The target was an Asp/Glu racemase from Oscillatoriales.

Its sequence: MFVNNQSNRHLRIGLLVLATDQTIEQDFRNMLHSEEVEFYVSRVAYADYDSFENYRAMAKKLTEATALIIPGNSLDVVAYGCTAATVEIGFEVISEHIRAVRPRISCATPITGACKGFNRLGVRRISLLSPYREEVNQSIQRYLNSQGISVVKIASFNIDRDLEKARILPSTIYDAAIQLDAENVEGIFISCTALRATEAITSIESQLGKPVISSNQALLWEALRLGGYNQEISGYGCLMQIV

The starting minibinder: MKYLEEVKRRLSKEQLEEFEKVVSYEDDEEIDSVVIFIRGLLDNGVDNIVTIMRRVLERLKARQ

Here is the predicted structure of the unmutated complex.
């Protein structure tokens, strides 16, 4: 075994990416500059149309996708790159499918990371920015409310396909997020791994003086905490400054 | 430009005047992105779209 590598052990993240996502891998590459953190990707089959039925259909695909992540080699954490599907399927079910291949492995998701992140920041009242249709936004709001996080404002781009989501520029994300500020808003959640939101976090926080959490930021943050990587990451918002 | 003509038809005269100013600063990729944003505002029933577009325009002018 690798005894001499204890103090410099690399954190190895398995990242499950929706087949249609064009954003999360670049966001992870942008946030991760340390050789101490590695990530390995497998894609999950997904019909490119956001619906509860298509979210639930992914659950059956998670085990196979997980098996393709550097088989026969160790991982510390598996990160599942979907916000809305985690809400619909449930974290426990997602974890069970992943652990069928990687027993007892820690699992991270954007929504569980976002909840933990807002809790660590003392944020209880947020605005939600997403691409989703109303029924999906309501499911996310209900989930967040059940976790003690009040969603007081919602805005949506109303885009059902990842290809179209990828066309939304970070400057547009910034403009949309600014409009969701209000006196009773303590922070902003920018939901969906396919949105190019992580690039805009610092600009929005600077303008508003309030925490901003994106799905890809929260996913990586949770994976780092679960994997024991205790170094701050600069340039991607205040959440990444919490270890 | 999937949504451009839809958005132009849905905007009021005052809103369209501001929209045209915003898109004059943008290339095709940026126009597509802004159009998606404005369409979302319309779908959400936002009543201060002119104010929002003026803020966007101020940001665009500042980057020049």
């Amino acid at each position: 075994m690798f005894v001499n590598n204890q103090s410099n052990r690399h954190l190895r993240i398995g990242l499950l990416v929706l087949a249609t996502d064009q954003t999360i891998e670049q966001d992870f590459r942008n946030m991760l500059h340390s050789e101490e953190v590695e990530f390995y990707v497998s894609r999950v089959a997904y019909a490119d149309y956001d619906s509860f039925e298509n979210y639930r259909a992914m659950a059956k695909k998670l085990t196979e996708a997980t098996a393709l992540i550097i088989p026969g080699n160790s991982l510390d954490v598996v990160a599942y790159g979907c916000t809305a599907a985690t809400v619909e399927i449930g974290f426990e079910v997602i974890s069970e499918h992943i652990r069928a291949v990687r027993p007892r492995i820690s699992c991270a998701t954007p929504i569980t990371g976002a909840c933990k992140g807002f809790n660590r920041l003392g944020v209880r009242r947020i605005s939600l920015l997403s691409p989703y249709r109303e029924e999906v936004n309501q499911s996310i709001q209900r989930y967040l409310n059940s976790q003690g996080i009040s969603v007081v404002k919602i805005a949506s781009f109303n885009i059902d396909r990842d290809l179209e989501k990828a066309r939304i520029l970070p400057s547009t994300i910034y403009d949309a997020a600014i409009q969701l500020d209000a006196e009773n808003v303590e922070g902003i959640f920018i939901s969906c791994t396919a949105l190019r939101a992580t690039e805009a976090i610092t600009s929005i926080e600077s303008q508003l003086g309030k925490p901003v959490i994106s799905s890809n930021q929260a996913l990586l943050w949770e994976a780092l905490r679960l994997g024991g990587y205790n170094q701050e990451i600069s340039g991607y918002g205040c959440l990444m400054q919490i270890v | 430009m999937k949504y451009l003509e839809e958005v132009k038809r849905r905007l009021s005269k005052e809103q369209l005047e501001e929209f045209e100013k915003v898109v004059s600063y943008e290339d095709d990729e940026e126009i597509d992105s802004v159009v998606i944003f404005i369409r979302g505002l319309l779908d959400n029933g936002v009543d201060n779209i002119v104010t929002i577009m003026r803020r966007v325009l101020e940001r665009l002018k500042a980057r020049q």

All structures and binding effects described here were predicted by computation, and none was measured.

The first mutant combined p.Lys2Asn, p.Tyr3Phe, p.Ile36Glu and p.Arg59His, and was predicted to impair binding severely. Originally, binder Lys2 and Arg59 formed salt bridges with target Glu164 and Asp175, binder Tyr3 hydrogen-bonded to that same glutamate, and binder Ile36 nestled against target Phe157, Ile159 and Ile168. The mutant docked differently, with no lasting contact at any mutated position. Placing a charge against a hydrophobic patch was plausibly costly, though that mutation was not isolated. The starting design remained the template for further mutations.

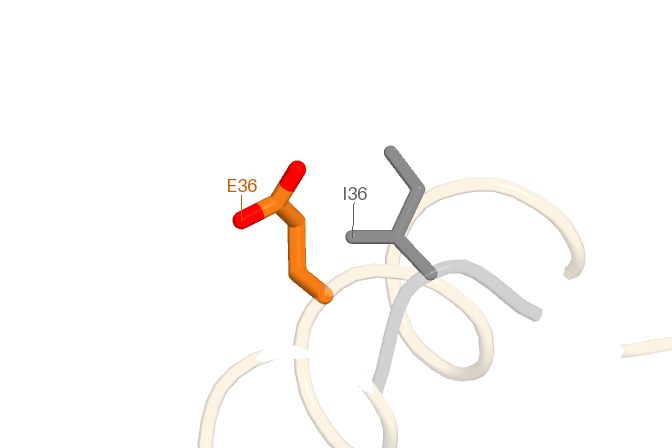
The p.Ile36Glu site, with the old binder overlaid on the new pose, shows the old side chain in gray and the new in orange, with no target residue (blue elsewhere) near enough to draw. Throughout, dashed lines are the polar contacts of just the one model drawn; some don't hold up in repeat predictions, and the text doesn't count them.

Next, p.Val34His in helix 3 was predicted to improve binding. The binder's valine had only grazed target Thr172, whereas histidine rested against it and hydrogen-bonded to target Asp175. A longer, polar side chain apparently suited these polar neighbours. This mutant became the template.

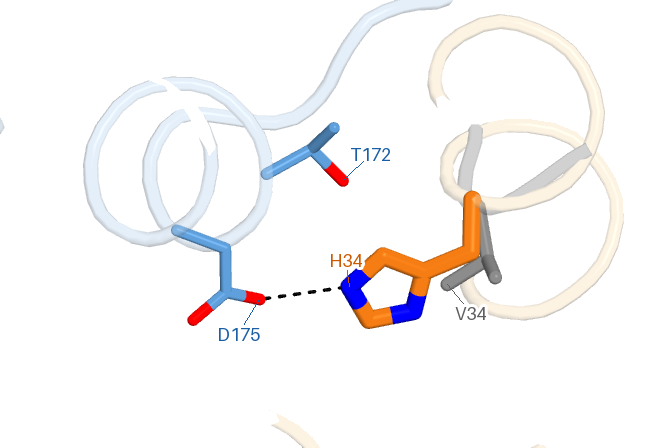
The p.Val34His mutation is shown with target Thr172 and Asp175.

Together, p.Lys2Gly, p.Tyr3Leu, p.Asp32Ser and p.Phe37Asp were predicted to impair binding greatly. No reliable placement emerged, so only the old contacts offered clues. The mutations removed side chains that had bonded to target Glu164 and Arg167, along with the ring that had covered target Phe157, Thr172, Asp175 and Ala176. Aspartate would probably fill that space poorly and repel the target's Asp175. The template was kept.

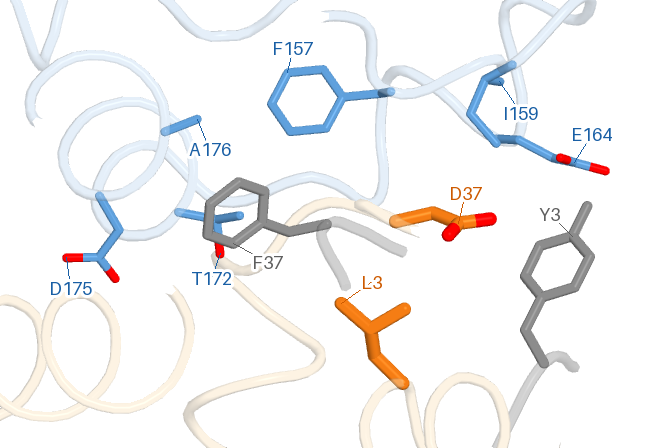
Overlaid on the earlier pose, p.Phe37Asp and p.Tyr3Leu appear with target Phe157, Ile159, Glu164, Thr172, Asp175 and Ala176.

A mutant carrying p.Glu29Gln, p.Glu30Leu, p.Ile36Leu and p.Arg39Trp, all in helix 3, was predicted to impair binding sharply and was dropped. In the template, both glutamates leaned on target Leu169, the isoleucine met the hydrophobic patch, and the arginine hydrogen-bonded to the backbone of target Asn158. The mutant's position was too uncertain to reveal which change mattered.

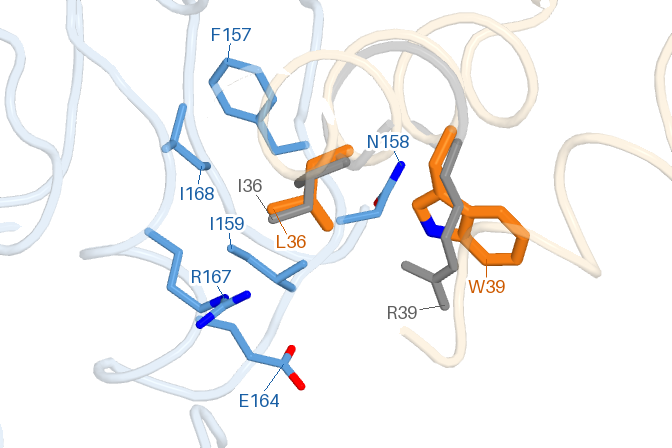
Here p.Ile36Leu and p.Arg39Trp are drawn with target Phe157, Asn158, Ile159, Glu164, Arg167 and Ile168.

The combination of p.Lys2Tyr, p.Tyr3Arg, p.Asp32Gln and p.Gly40Tyr was predicted to impair binding. Where glycine had hardly reached the target, binder Tyr40 lay against target Leu129, Ala155, Ser156, Phe157 and Ala176, hydrogen-bonding to the Ala176 backbone. However, the salt bridges to target Glu164 and Arg167 vanished, binder His34 lost its contacts, and binder Phe37 left target Phe157. Those losses may have outweighed the new packing. The template stood.

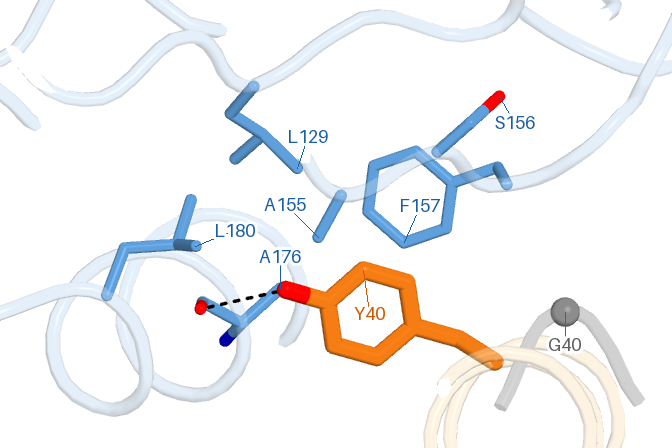
The p.Gly40Tyr mutation appears among target Leu129, Ala155, Ser156, Phe157, Ala176 and Leu180.

In helix 4, p.Val56Ile was predicted to leave binding essentially unchanged. Both side chains touched target Asp175, and the extra carbon found no new partner. This mutant was not adopted.

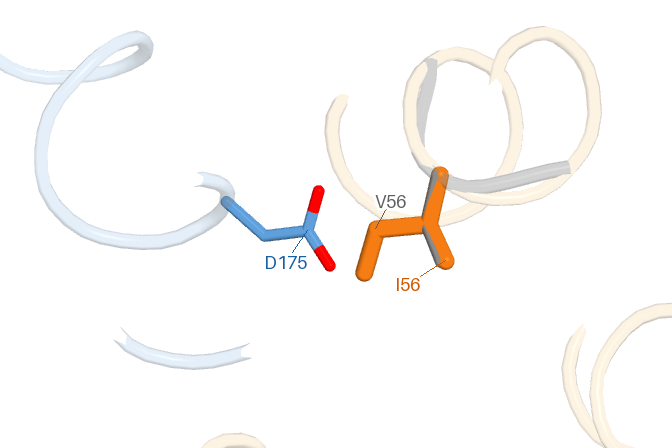
The p.Val56Ile mutation is shown beside target Asp175.

In the same helix, p.Ile52Glu was predicted to impair binding, so the template stayed. Glutamate still lay against target Gln179, now joined by binder Leu41, but binder His34 lost its hold on target Thr172 and Asp175. That indirect loss may have been responsible, although the contacts did not explain how it arose.

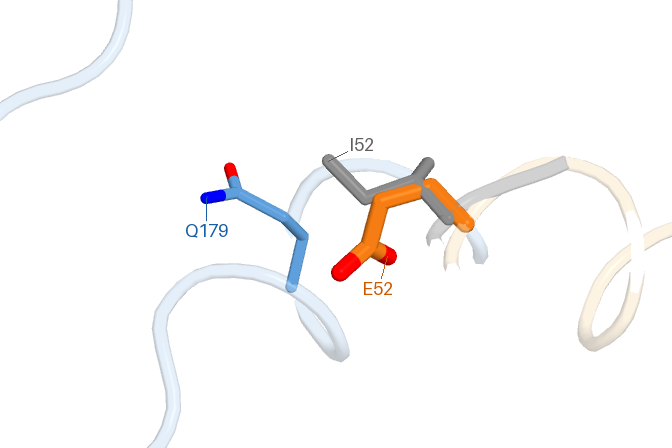
The p.Ile52Glu mutation is shown beside target Gln179.

Then came p.Asp27Asn, p.Asp32Glu, p.Asn44Gln and p.Val56Ile, which jointly were predicted to improve binding. Binder Glu32 kept the salt bridge to target Arg167 and also lay along that residue. Binder Gln44 hydrogen-bonded to the target backbone at Ile154 instead of Ser156, and touched target Ala155. The binder's loop position 27 still made no stable contact, and its Ile56 behaved as before. Longer reach at positions 32 and 44 may have helped, but neither change was isolated. All four mutations joined His34 in the new template.

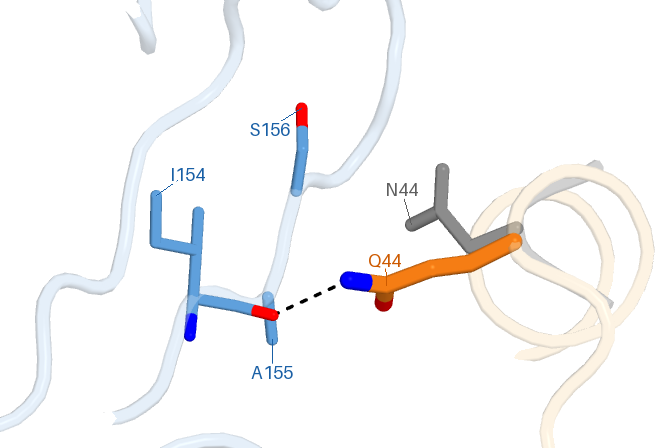
The p.Asn44Gln mutation is drawn with target Ile154, Ala155 and Ser156.

Enlarging an aromatic ring in helix 3 with p.Phe37Trp was predicted to impair binding. Tryptophan retained phenylalanine's target partners, yet binder Ile36 parted from target Phe157, and binder Arg39 and Gln44 lost their hydrogen bonds to the target backbone. The bulkier ring probably nudged the helix away from the target's strand and adjoining loop. Phenylalanine was retained.

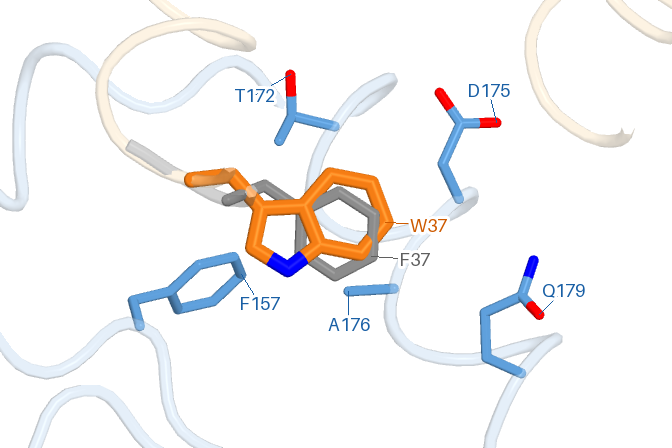
The p.Phe37Trp mutation appears with target Phe157, Thr172, Asp175, Ala176 and Gln179.

One helical turn away, p.Ser33Tyr was predicted to impair binding drastically. The binder's serine had tucked against target Leu169, hydrogen-bonding to its backbone and to target Thr172. The mutant could not be placed with confidence, but tyrosine seemed too large for such a close approach. Serine stayed.

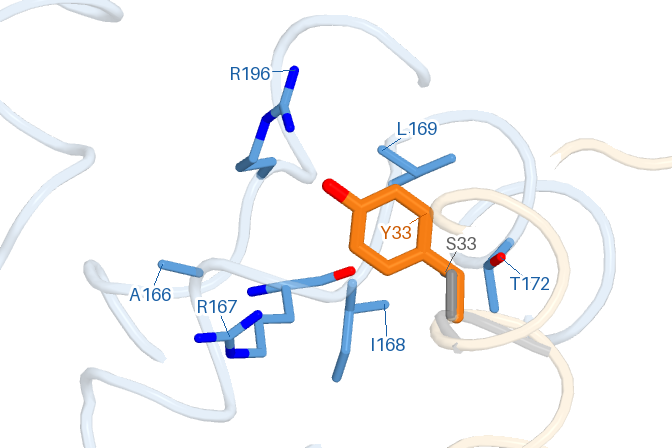
Overlaid on the earlier pose, p.Ser33Tyr is shown with target Ala166, Arg167, Ile168, Leu169, Thr172 and Arg196.

As a set, p.Ser33Met, p.Phe37Tyr, p.Arg55Gln and p.Arg59Lys were predicted to impair binding severely, and were discarded. The binder shifted, so that its Met33 met target Ala155, Phe157 and Ala176, while its Tyr37 took the patch formerly held by its Ile36. Binder position 55 lost target Ile178, and binder Lys59 paired with target Asp160 instead of Asp175. The new contacts apparently could not make up for the original arrangement.

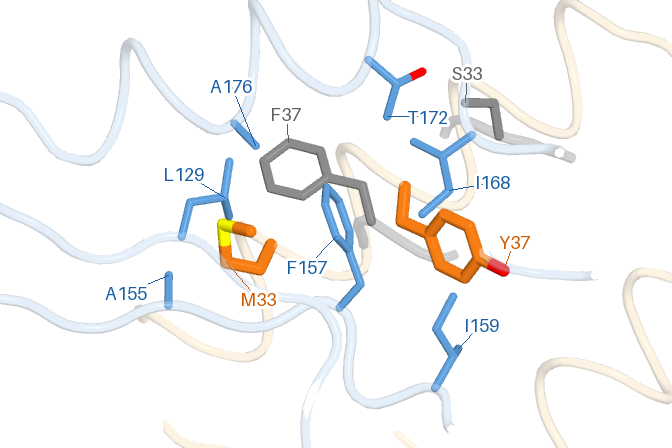
Here p.Phe37Tyr and p.Ser33Met appear with target Leu129, Ala155, Phe157, Ile159, Ile168, Thr172 and Ala176.

Shortening an acidic side chain in helix 3 with p.Glu29Asp made little difference to predicted binding. Contact with target Leu169 gave way to a salt bridge with target Arg167, seemingly an even trade. The template kept glutamate.

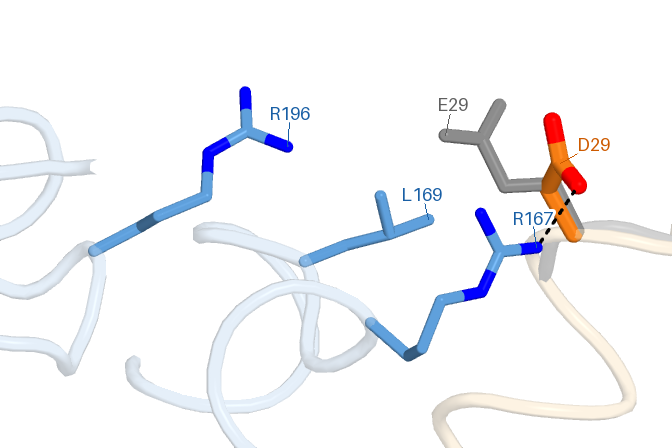
The p.Glu29Asp mutation is drawn with target Arg167, Leu169 and Arg196.

With p.Glu32Ile, binding was predicted to stay about the same. Isoleucine lost the salt bridge to target Arg167 but still rested against it, suggesting that nonpolar contact could stand in for charge pairing here. The template was unchanged.

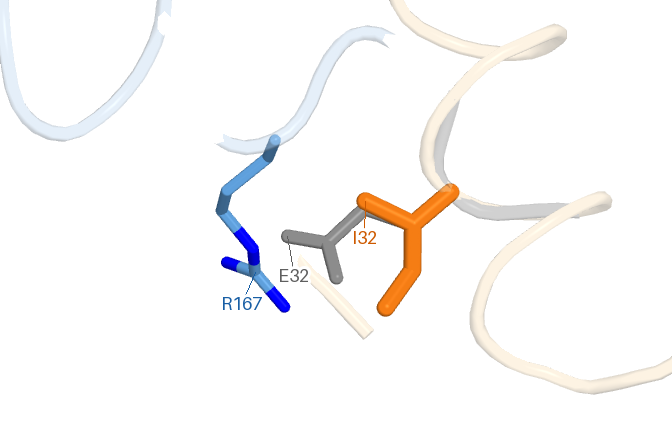
The p.Glu32Ile mutation is shown beside target Arg167.

Combining p.Glu32Leu, p.Ser33Leu, p.Ile36Met and p.Arg59Asn was predicted to impair binding greatly. In an altered pose, the binder's Leu32 moved to target Gln179, its Leu33 to target Ala155, Phe157 and Ala176, its Met36 to target Asp175, and its Asn59 to target Arg133, Asn158 and Asp160. Losing the small serine was a plausible contributor, given p.Ser33Tyr. None of these mutations was kept.

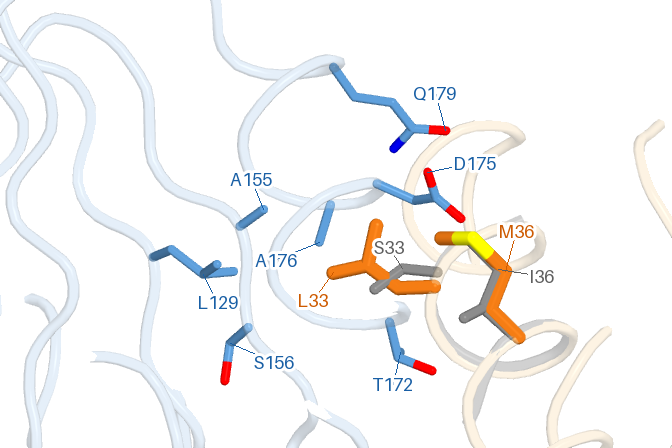
With the old binder overlaid on the new pose, p.Ser33Leu and p.Ile36Met appear with target residues including Ala155, Thr172, Asp175 and Ala176.

A mutant with p.Lys2Glu, p.Glu29Ala, p.Glu30Asp and p.Glu32Asp was predicted to impair binding and was set aside. Binder Glu2 gained a salt bridge to target Arg167, but put negative charge beside target Glu164, the lysine's former partner. Binder Ala29 scarcely reached target Leu169, although binder Asp30 still did, and binder Asp32 kept only its salt bridge to target Arg167. Repulsion and thinner packing may both have contributed.

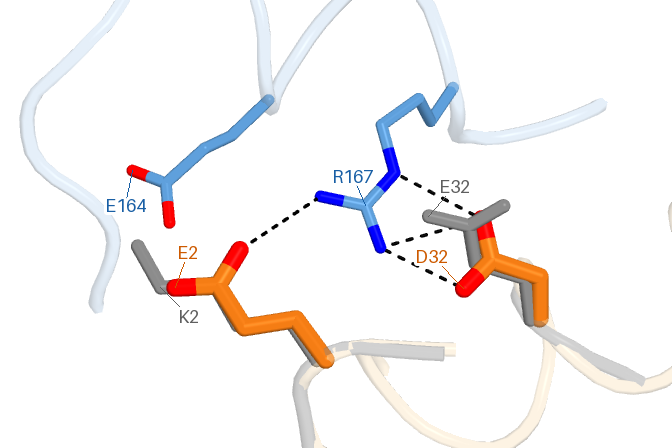
Here p.Lys2Glu and p.Glu32Asp are shown with target Glu164 and Arg167.

The best design overall therefore carried p.Asp27Asn, p.Asp32Glu, p.Val34His, p.Asn44Gln and p.Val56Ile. It was predicted to bind far better than the starting design, with a confidently modelled interface.

Its sequence: MKYLEEVKRRLSKEQLEEFEKVVSYENDEEIESHVIFIRGLLDQGVDNIVTIMRRILERLKARQ

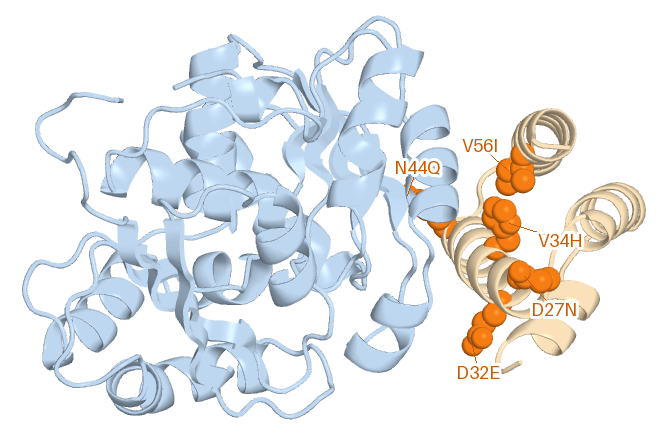
The whole final complex shows the target in pale blue and the binder in pale orange, with side chains that differ from the start as orange spheres.

So what did this target want? The predictions favored a binder centred on helix 3, with hydrophobic Ile36 and Phe37 around target Phe157, a small hydrogen-bonding Ser33 beside target Leu169 and Thr172, and His34 reaching target Asp175. Along that helix, polar Arg39, Asp43 and Gln44 supplied hydrogen bonds to target Asn158 and Ile154. On the flanks, the favored design set positive Lys2 and Arg59 opposite target Glu164 and Asp175, although neither was mutated alone. Binder positions 29, 32 and 56 tolerated the single substitutions tried. The predictions argued against bulk at binder position 33, tryptophan at 37 and glutamate at 52, and, less certainly, against acidic residues at 2, 36 or 37 and new contacts gained at the expense of the existing fit.